# Interface edits in a minibinder against FlgC

Target, the flagellar basal-body rod protein FlgC from Microbacteriaceae: MSYDAIGISGTGMTLNQTWLDSISDNLANINDTTSPTNPAFQERFVQAQANPGMNGVSIGGVVYGSSAGQLVYSPGDPNADSQGYVKKTTIDMASQMTDLIEAQRAYQANSNAVNAAKDMYQSALQIGAK

Starting design, a 69-residue minibinder: STDDQLEEALRHFAAAVQEARRLGRAVALVFEDPDGRTVTLRVTAENRRRVFRRIVGIFLGIMPAIVRR

A model of the two together, with the target as the first chain:
């Protein structure tokens, strides 16, 4: 499986920062309308991937959803076309809540793995210092 | 109910970001935290990610302590 990672370069960054920023961007655009001829805001999908062994979870990539959106009849909207339609993203709040909970759980698993590795490293340093 | 409070705060966040972009200035976001205290945050187009992280941290606890810088 190959992941299409675009705009993600956070090898030293925590998993949750990328995930939270993606969810934040999705929410910031959830209510926007545009002309039917313009691309819709593309939802960010962040895919978590289990690290080898017991090393928690990492970002497998950020995938961008379709720019097609959905046409909504809203003739009073300033962005409506001559037929009364606007384009909106297909993002919904319930899905973002689910993604947020998954992001929190992934961070907890990753934090546990990092803490275990840190404890082992610190123990090794104490042995060496003696 | 904590999930319900978080969802409501995030609906207000989305609306506040949209309004801040429309007005080109800061918008007050007001919600109650799980302890019943009123929280007021200033939302701009520029700080939206920091505000979002603050909201999530208030309701979910440990996520902001892990998400740094």
């Amino acid at each position: 499986m190959s992941y299409d990672a675009i705009g993600i370069s956070g090898t030293g960054m925590t998993l949750n920062q990328t995930w939270l920023d993606s969810i934040s961007d999705n929410l910031a655009n959830i209510n926007d309308t545009t002309s039917p001829t313009n691309p819709a805001f593309q939802e960010r999908f962040v895919q978590a991937q289990a690290n080898p062994g017991m090393n928690g979870v990492s970002i497998g990539g950020v995938v961008y959803g379709s720019s097609a959106g959905q046409l909504v009849y809203s003739p009073g909207d300033p962005n409506a076309d001559s037929q009364g339609y606007v384009k909106k993203t297909t993002i919904d709040m319930a899905s973002q809540m689910t993604d947020l909970i998954e992001a929190q759980r992934a961070y907890q698993a990753n934090s546990n793995a990092v803490n275990a590795a840190k404890d082992m490293y610190q123990s090794a340093l104490q042995i060496g210092a003696k | 109910s904590t999930d319900d409070q978080l969802e409501e705060a995030l609906r207000h966040f989305a609306a506040a970001v949209q309004e801040a972009r429309r007005l080109g200035r800061a918008v007050a976001l007001v919600f109650e935290d799980p302890d019943g205290r009123t929280v007021t945050l200033r939302v701009t187009a520029e700080n939206r990610r920091r505000v979002f992280r603050r909201i999530v941290g208030i309701f979910l606890g440990i996520m902001p302590a892990i998400v740094r810088r």

The site on FlgC is mostly helical. Target Leu20, Ile23, Leu27, Met93, Met97 and Leu100 supply a hydrophobic surface, with acidic Asp21 and Asp25, a loop from Ile30 to Asp32, and Gln104 and Tyr107 around it. The binder meets this site with two helices and a C-terminal loop.

All structures and outcomes here are computed predictions, untested by experiment. Each variant is made from, and compared with, the best design so far, called the working design.

## 1. R49K

Binder Arg49, in helix 2, rests against target Asp21 and forms salt bridges with both Asp21 and Asp25. The R49K variant is predicted to leave the binder less able to bind the target. Lys49 keeps only the bridge to Asp25, probably because its compact amine cannot span the two carboxylates as a guanidinium group can. Arg49 stays.

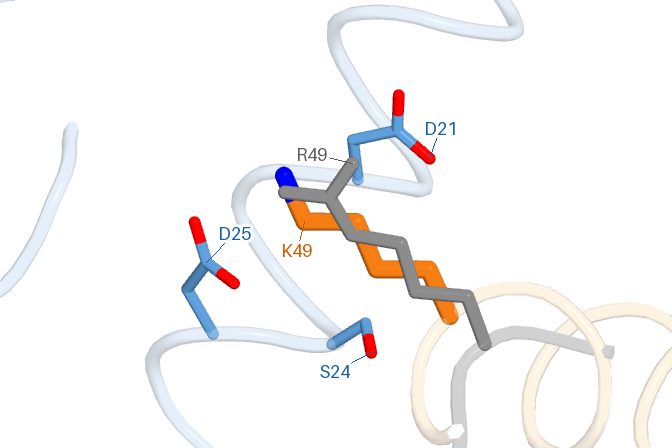
R49K beside target Asp21, Ser24 and Asp25, with the old side chain in gray, the new one in orange and target residues in blue. Here and below, any dashes link polar atoms that lie close in one sampled model; some don't hold up in repeat predictions, and the text doesn't count them.

## 2. L10H/R53E

Binder Leu10, in helix 1, touches target Leu27 and Met93, while Arg53 in helix 2 pairs with target Asp21. For L10H/R53E, the model expects binding to fall sharply. It no longer places the binder reliably. A polar ring on a hydrophobic surface and an acid facing another acid are both plausible causes. Neither edit is kept.

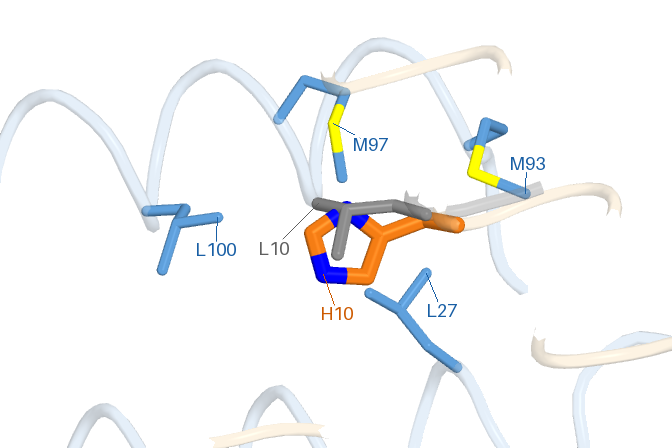
L10H with target Leu27, Met93, Met97 and Leu100.

## 3. M63P

Met63, in the binder's C-terminal loop, has no lasting contact with the target. Computationally, the binder carrying M63P binds favorably compared with the working design. Pro63 lies against target Tyr107, and binder Ile66 gains contact with target Met13. Proline may help by stiffening the loop while presenting its ring to the aromatic side chain. M63P joins the working design.

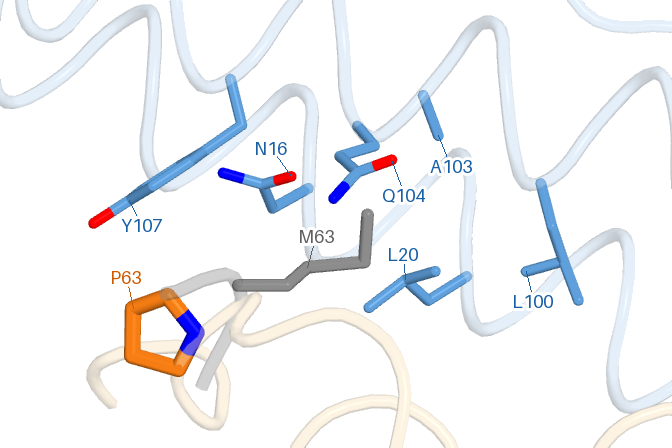
M63P with target residues including Ala103, Gln104 and Tyr107.

## 4. V17N/L60N

Binder Val17, in helix 1, touches target Ala28. Leu60, in helix 2, contacts target Leu100 and Gln104, with a backbone hydrogen bond to the latter. Against the target, V17N/L60N is predicted to perform worse than the working design. Asn17 still meets Ala28, while Asn60 retains only the packing against Gln104. Polar amides may suit these contacts poorly, though each edit's share is unknown. Both are dropped.

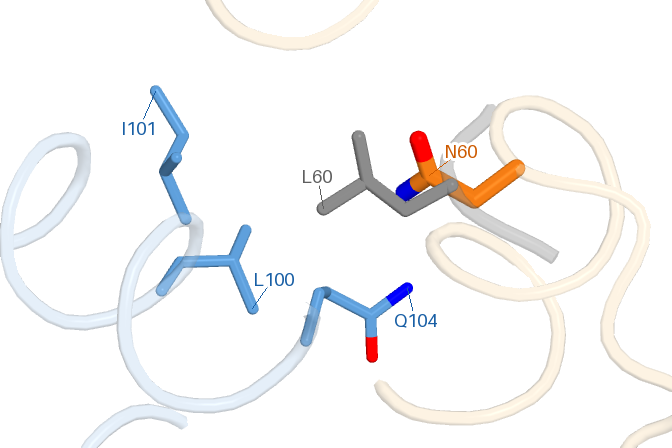
L60N with target Leu100, Ile101 and Gln104.

## 5. F52Y

Binder Phe52, in helix 2, sits among target Leu20, Ile23, Ser24, Leu27 and Leu100. The F52Y edit greatly decreases the binder's modelled affinity for the target. No dependable bound arrangement emerges. The likely problem is the added hydroxyl, which needs both room and a hydrogen-bond partner in a largely nonpolar pocket. Phe52 stays.

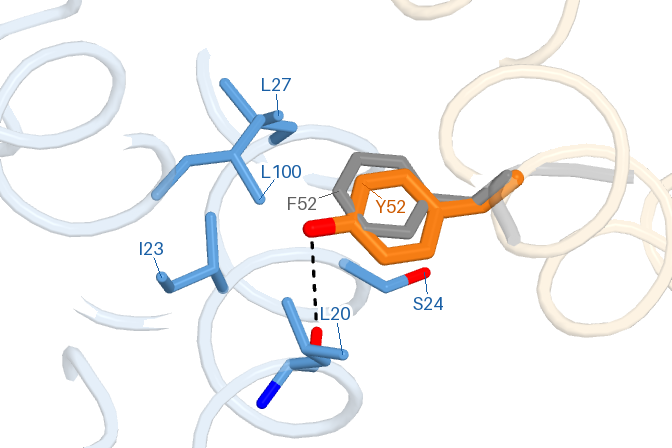
F52Y with target Leu20, Ile23, Ser24, Leu27 and Leu100.

## 6. L10V/P63I

Binder Leu10 contacts target Leu27 and Met93, and binder Pro63 rests on target Tyr107. The L10V/P63I variant is expected to leave the binder far less able to bind. Val10 touches target Leu27 and Met97, and Ile63 finds no steady partner. The binder shifts, losing its contacts with target Met93 and the bridge from its Arg49 to target Asp21. Loosening two separate anchors may allow this movement. Neither edit is kept.

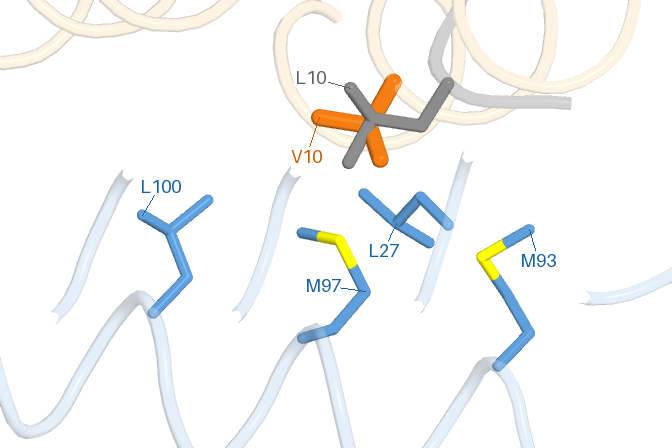
L10V with target Leu27, Met93, Met97 and Leu100.

## 7. R21M/I66L

Binder Arg21, in helix 1, hydrogen-bonds to target Asn29 and the Ala28 backbone and forms a salt bridge with Asp32. Ile66, in the binder's loop, touches target Met13. For R21M/I66L, the model expects binding to fall. Leu66 adds contacts with target Asn16 and Tyr107, but Met21 disengages. The lost polar network, which methionine cannot reproduce, probably outweighs the extra packing. The working design is unchanged.

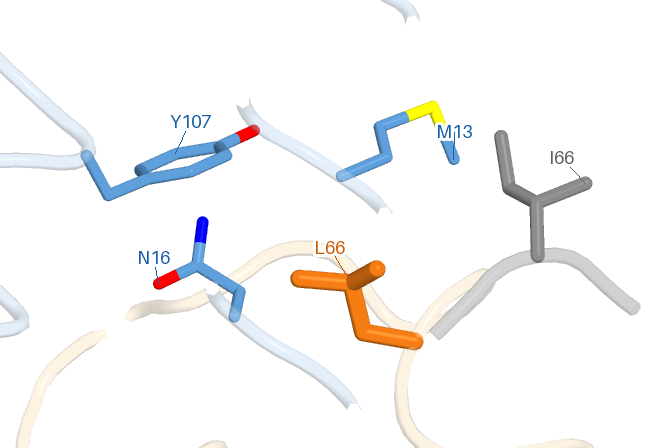
I66L with target Met13, Asn16 and Tyr107, the old binder laid onto the new pose.

## 8. F52A/I62G

Binder Phe52 occupies the pocket around target Ile23 and Leu27, and the binder's loop residue Ile62 lies against target Gln104 and Tyr107. Computationally, the binder carrying F52A/I62G binds very unfavorably compared with the working design. Its position on the target becomes uncertain. Both edits remove hydrophobic bulk, and glycine may also slacken the loop, so either could contribute. Both are dropped.

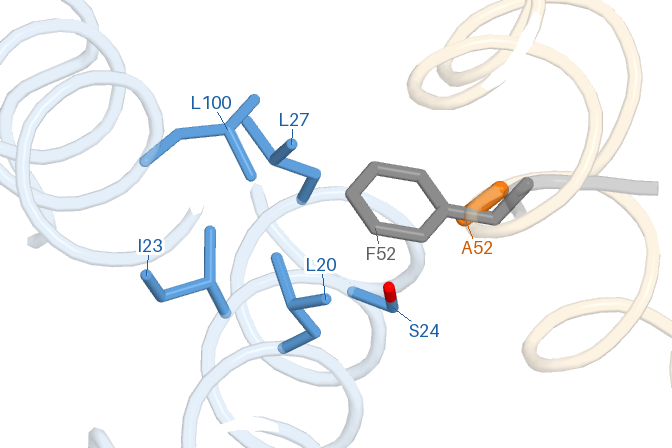
F52A with target Leu20, Ile23, Ser24, Leu27 and Leu100.

## 9. V17R

Binder Val17 faces the small side chain of target Ala28. Against the target, V17R is predicted to perform far worse than the working design. Arg17 still touches Ala28, but binder Arg21 loses its hydrogen bond to that residue's backbone, and binder Leu10 leaves target Met93. A long, charged side chain may crowd Arg21, one helical turn away. Val17 stays.

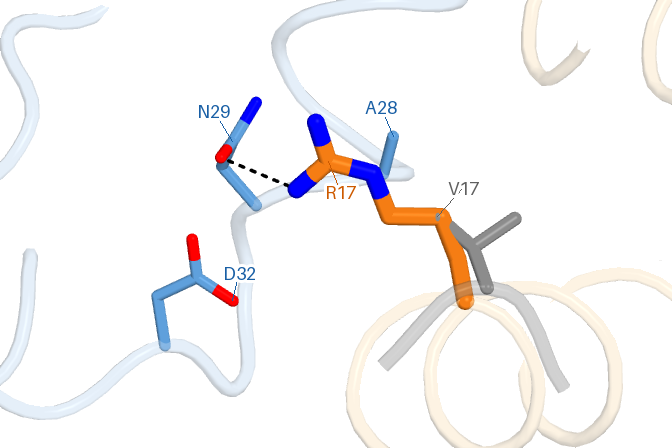
V17R with target Ala28, Asn29 and Asp32.

## 10. L60M

Binder Leu60 lies against target Leu100 and Gln104. The L60M edit does not appreciably alter the binder's predicted affinity. Met60 preserves those contacts and the backbone hydrogen bond to Gln104, and also reaches target Ile101. One nonpolar side chain seems to stand in for the other, with no evident benefit from the longer reach. The working design keeps Leu60.

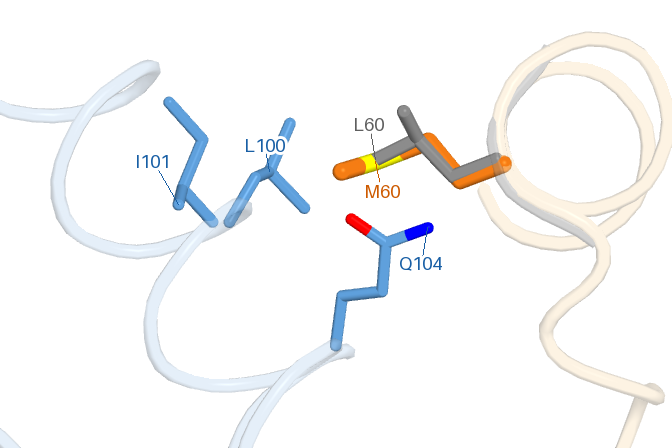
L60M with target Leu100, Ile101 and Gln104.

## 11. E7F/R21L

Binder Glu7, in helix 1, lies along target Met93 and Met97, while binder Arg21 makes polar contacts with target Ala28, Asn29 and Asp32. The E7F/R21L variant is predicted to leave the binder much less able to bind. The model settles on no trustworthy complex. Leucine cannot replace arginine's hydrogen bonds or charge, and phenylalanine may be too bulky at position 7, but the effects cannot be separated. Neither edit is kept.

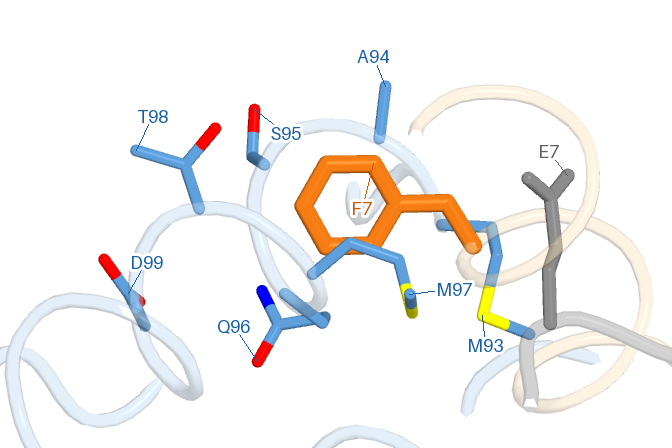
E7F with target residues Met93 through Asp99, the variant laid onto the earlier design's pose.

## 12. F13T/Q18H

In binder helix 1, Phe13 touches target Leu27, and Gln18 rests against target Asn31 and hydrogen-bonds to its backbone. For F13T/Q18H, the model expects binding to fall steeply. Neither new residue holds a contact. Binder Phe52 also loses target Leu20 and Ile23, and binder Arg49 loses its bridge to target Asp21, suggesting that this part of helix 1 helps seat helix 2. Both edits are dropped.

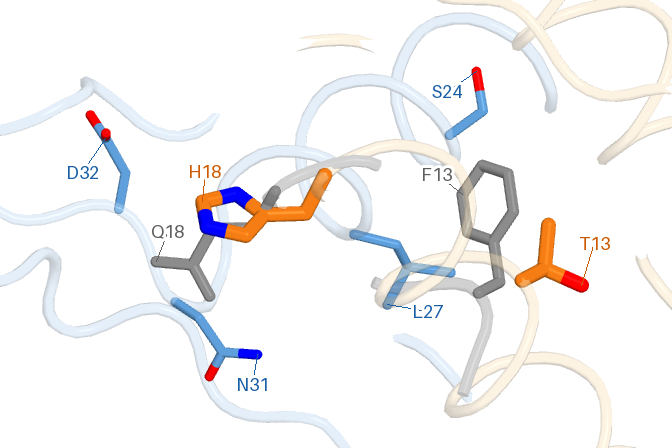
F13T and Q18H with target Ser24, Leu27, Asn31 and Asp32.

## 13. F13R/R68S

Binder Phe13 contacts target Leu27, whereas Arg68, in the binder's loop, has no regular partner. Computationally, the binder carrying F13R/R68S binds much less favorably than the working design. Arg13 hydrogen-bonds to target Ser24, and Ser68 grazes target Gln17. Target Ala28 loses its packing with binder Val17 and its hydrogen bond with binder Arg21. The new bonds probably fail to make up for the lost aromatic packing, although R68S may contribute. Neither edit is kept.

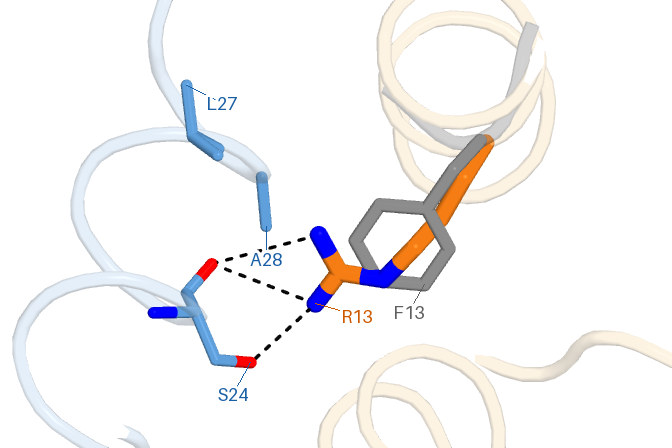
F13R with target Ser24, Leu27 and Ala28.

## 14. F52M

The ring of binder Phe52 reaches target Leu20, Ile23, Ser24, Leu27 and Leu100. The F52M edit greatly decreases the binder's computed affinity. Met52 keeps these contacts except Leu20, which binder Val56 now touches, and binder Ile66 leaves target Met13. Such modest changes do not explain so large a drop; a flexible chain may simply fill the pocket less well than a flat ring. Phe52 stays.

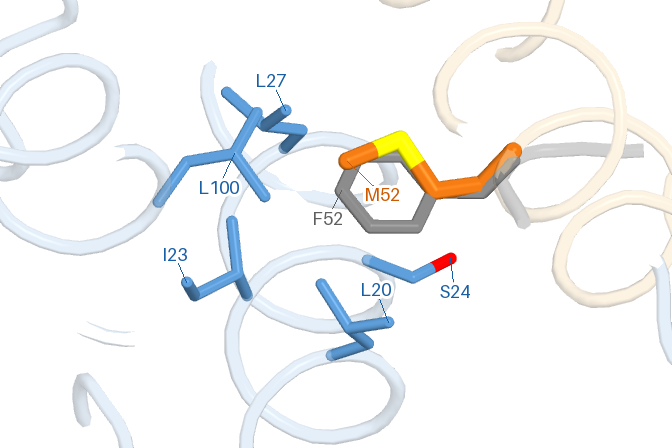
F52M with target Leu20, Ile23, Ser24, Leu27 and Leu100.

## 15. L10V

Binder Leu10, which touches target Leu27 and Met93, is now shortened with Pro63 left in place. Against the target, L10V is predicted to perform worse than the working design. Val10 trades Met93 for target Met97, and binder Glu7 also loses Met93. Valine's shorter reach and lower helix propensity may both matter. The milder loss than in variant 6 suggests that P63I added to the damage there. Leu10 stays.

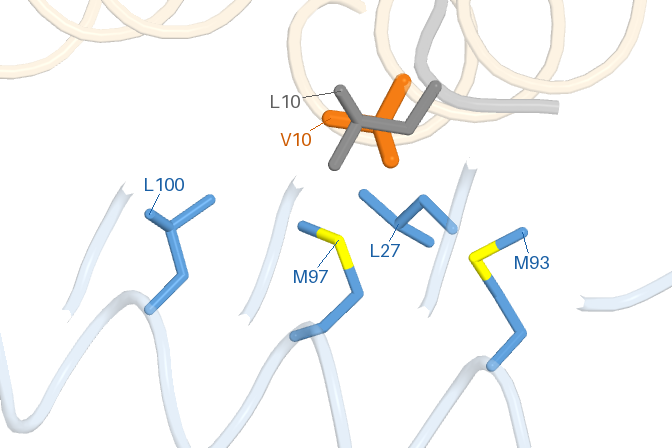
L10V with target Leu27, Met93, Met97 and Leu100.

## 16. D3L/R48Y

Binder Asp3, early in helix 1, only brushes target Met97, and Arg48 in helix 2 forms a salt bridge with target Asp25. The D3L/R48Y variant is predicted to leave the binder better able to bind. Tyr48 hydrogen-bonds to Asp25 and lies across target Ser24, Asp25 and Ala28, while Leu3 makes glancing contact with target Met97 and Ile101. Tyrosine may help by adding packing while keeping a polar link, but neither edit is tested alone. Both join the working design.

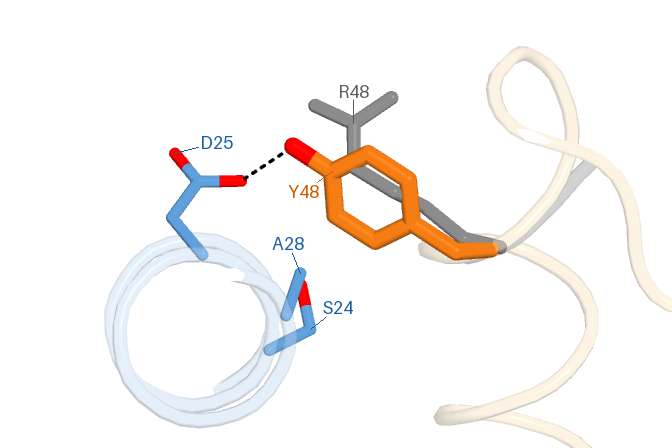
R48Y with target Ser24, Asp25 and Ala28.

## 17. L60V

Binder Leu60 contacts target Leu100 and Gln104. For L60V, the model expects binding to hold at about the same level. Val60 loses Leu100 and only skims Gln104, suggesting that this side chain's packing contributes little. The working design keeps Leu60.

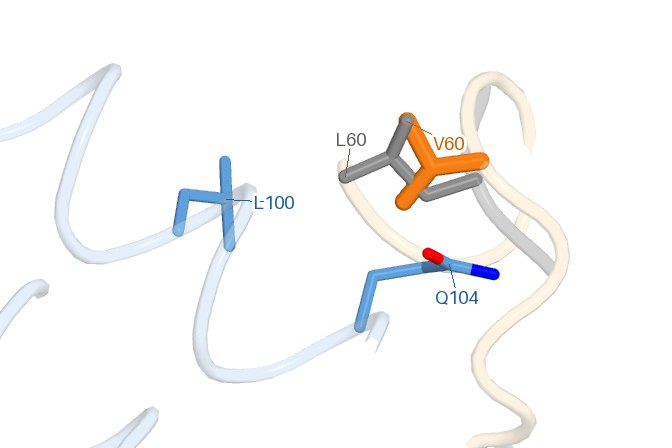
L60V with target Leu100 and Gln104.

## The final design and what FlgC asks of a binder

The best design is variant 16, which carries D3L/R48Y/M63P relative to the start. It is predicted to bind far better than the starting design, and its interface is modelled with confidence.

Final sequence: STLDQLEEALRHFAAAVQEARRLGRAVALVFEDPDGRTVTLRVTAENYRRVFRRIVGIFLGIPPAIVRR

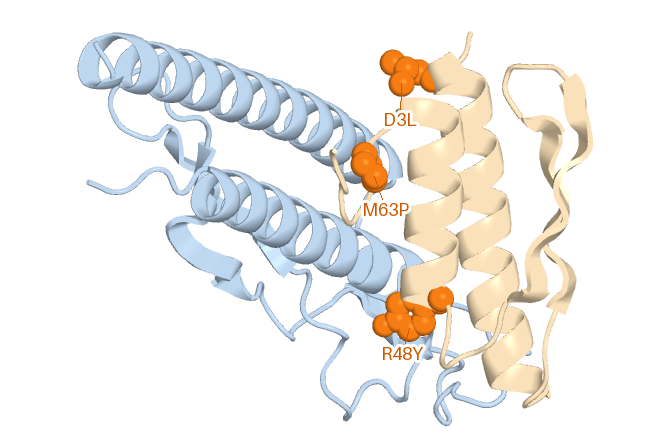
The whole final complex, with the target in pale blue, the binder in pale orange and the side chains that differ from the start as orange spheres.

The predictions favor a closely fitted hydrophobic center. Binder Phe52 is the clearest requirement, since both tyrosine and methionine fare far worse in the pocket formed by target Leu20, Ile23, Ser24, Leu27 and Leu100. Binder Leu10 and Phe13 extend the packing over target Leu27. Leucine is preferred to valine at position 10, while the support for Phe13 comes only from paired edits.

Around that center, the model favors binder arginines facing target acids: Arg49 across Asp21 and Asp25 and, on the evidence of paired edits, Arg53 at Asp21 and Arg21 at Asp32. A small nonpolar residue at binder position 17 suits target Ala28, and proline at 63 suits the loop beside target Tyr107. Binder Tyr48 and Leu3 are favored together, and position 60 accepts leucine, methionine or valine.

The predictions argue against shrinking the central hydrophobic side chains or making them polar, placing a long charged residue opposite target Ala28, and giving up the salt bridges made from binder positions 21, 49 and 53.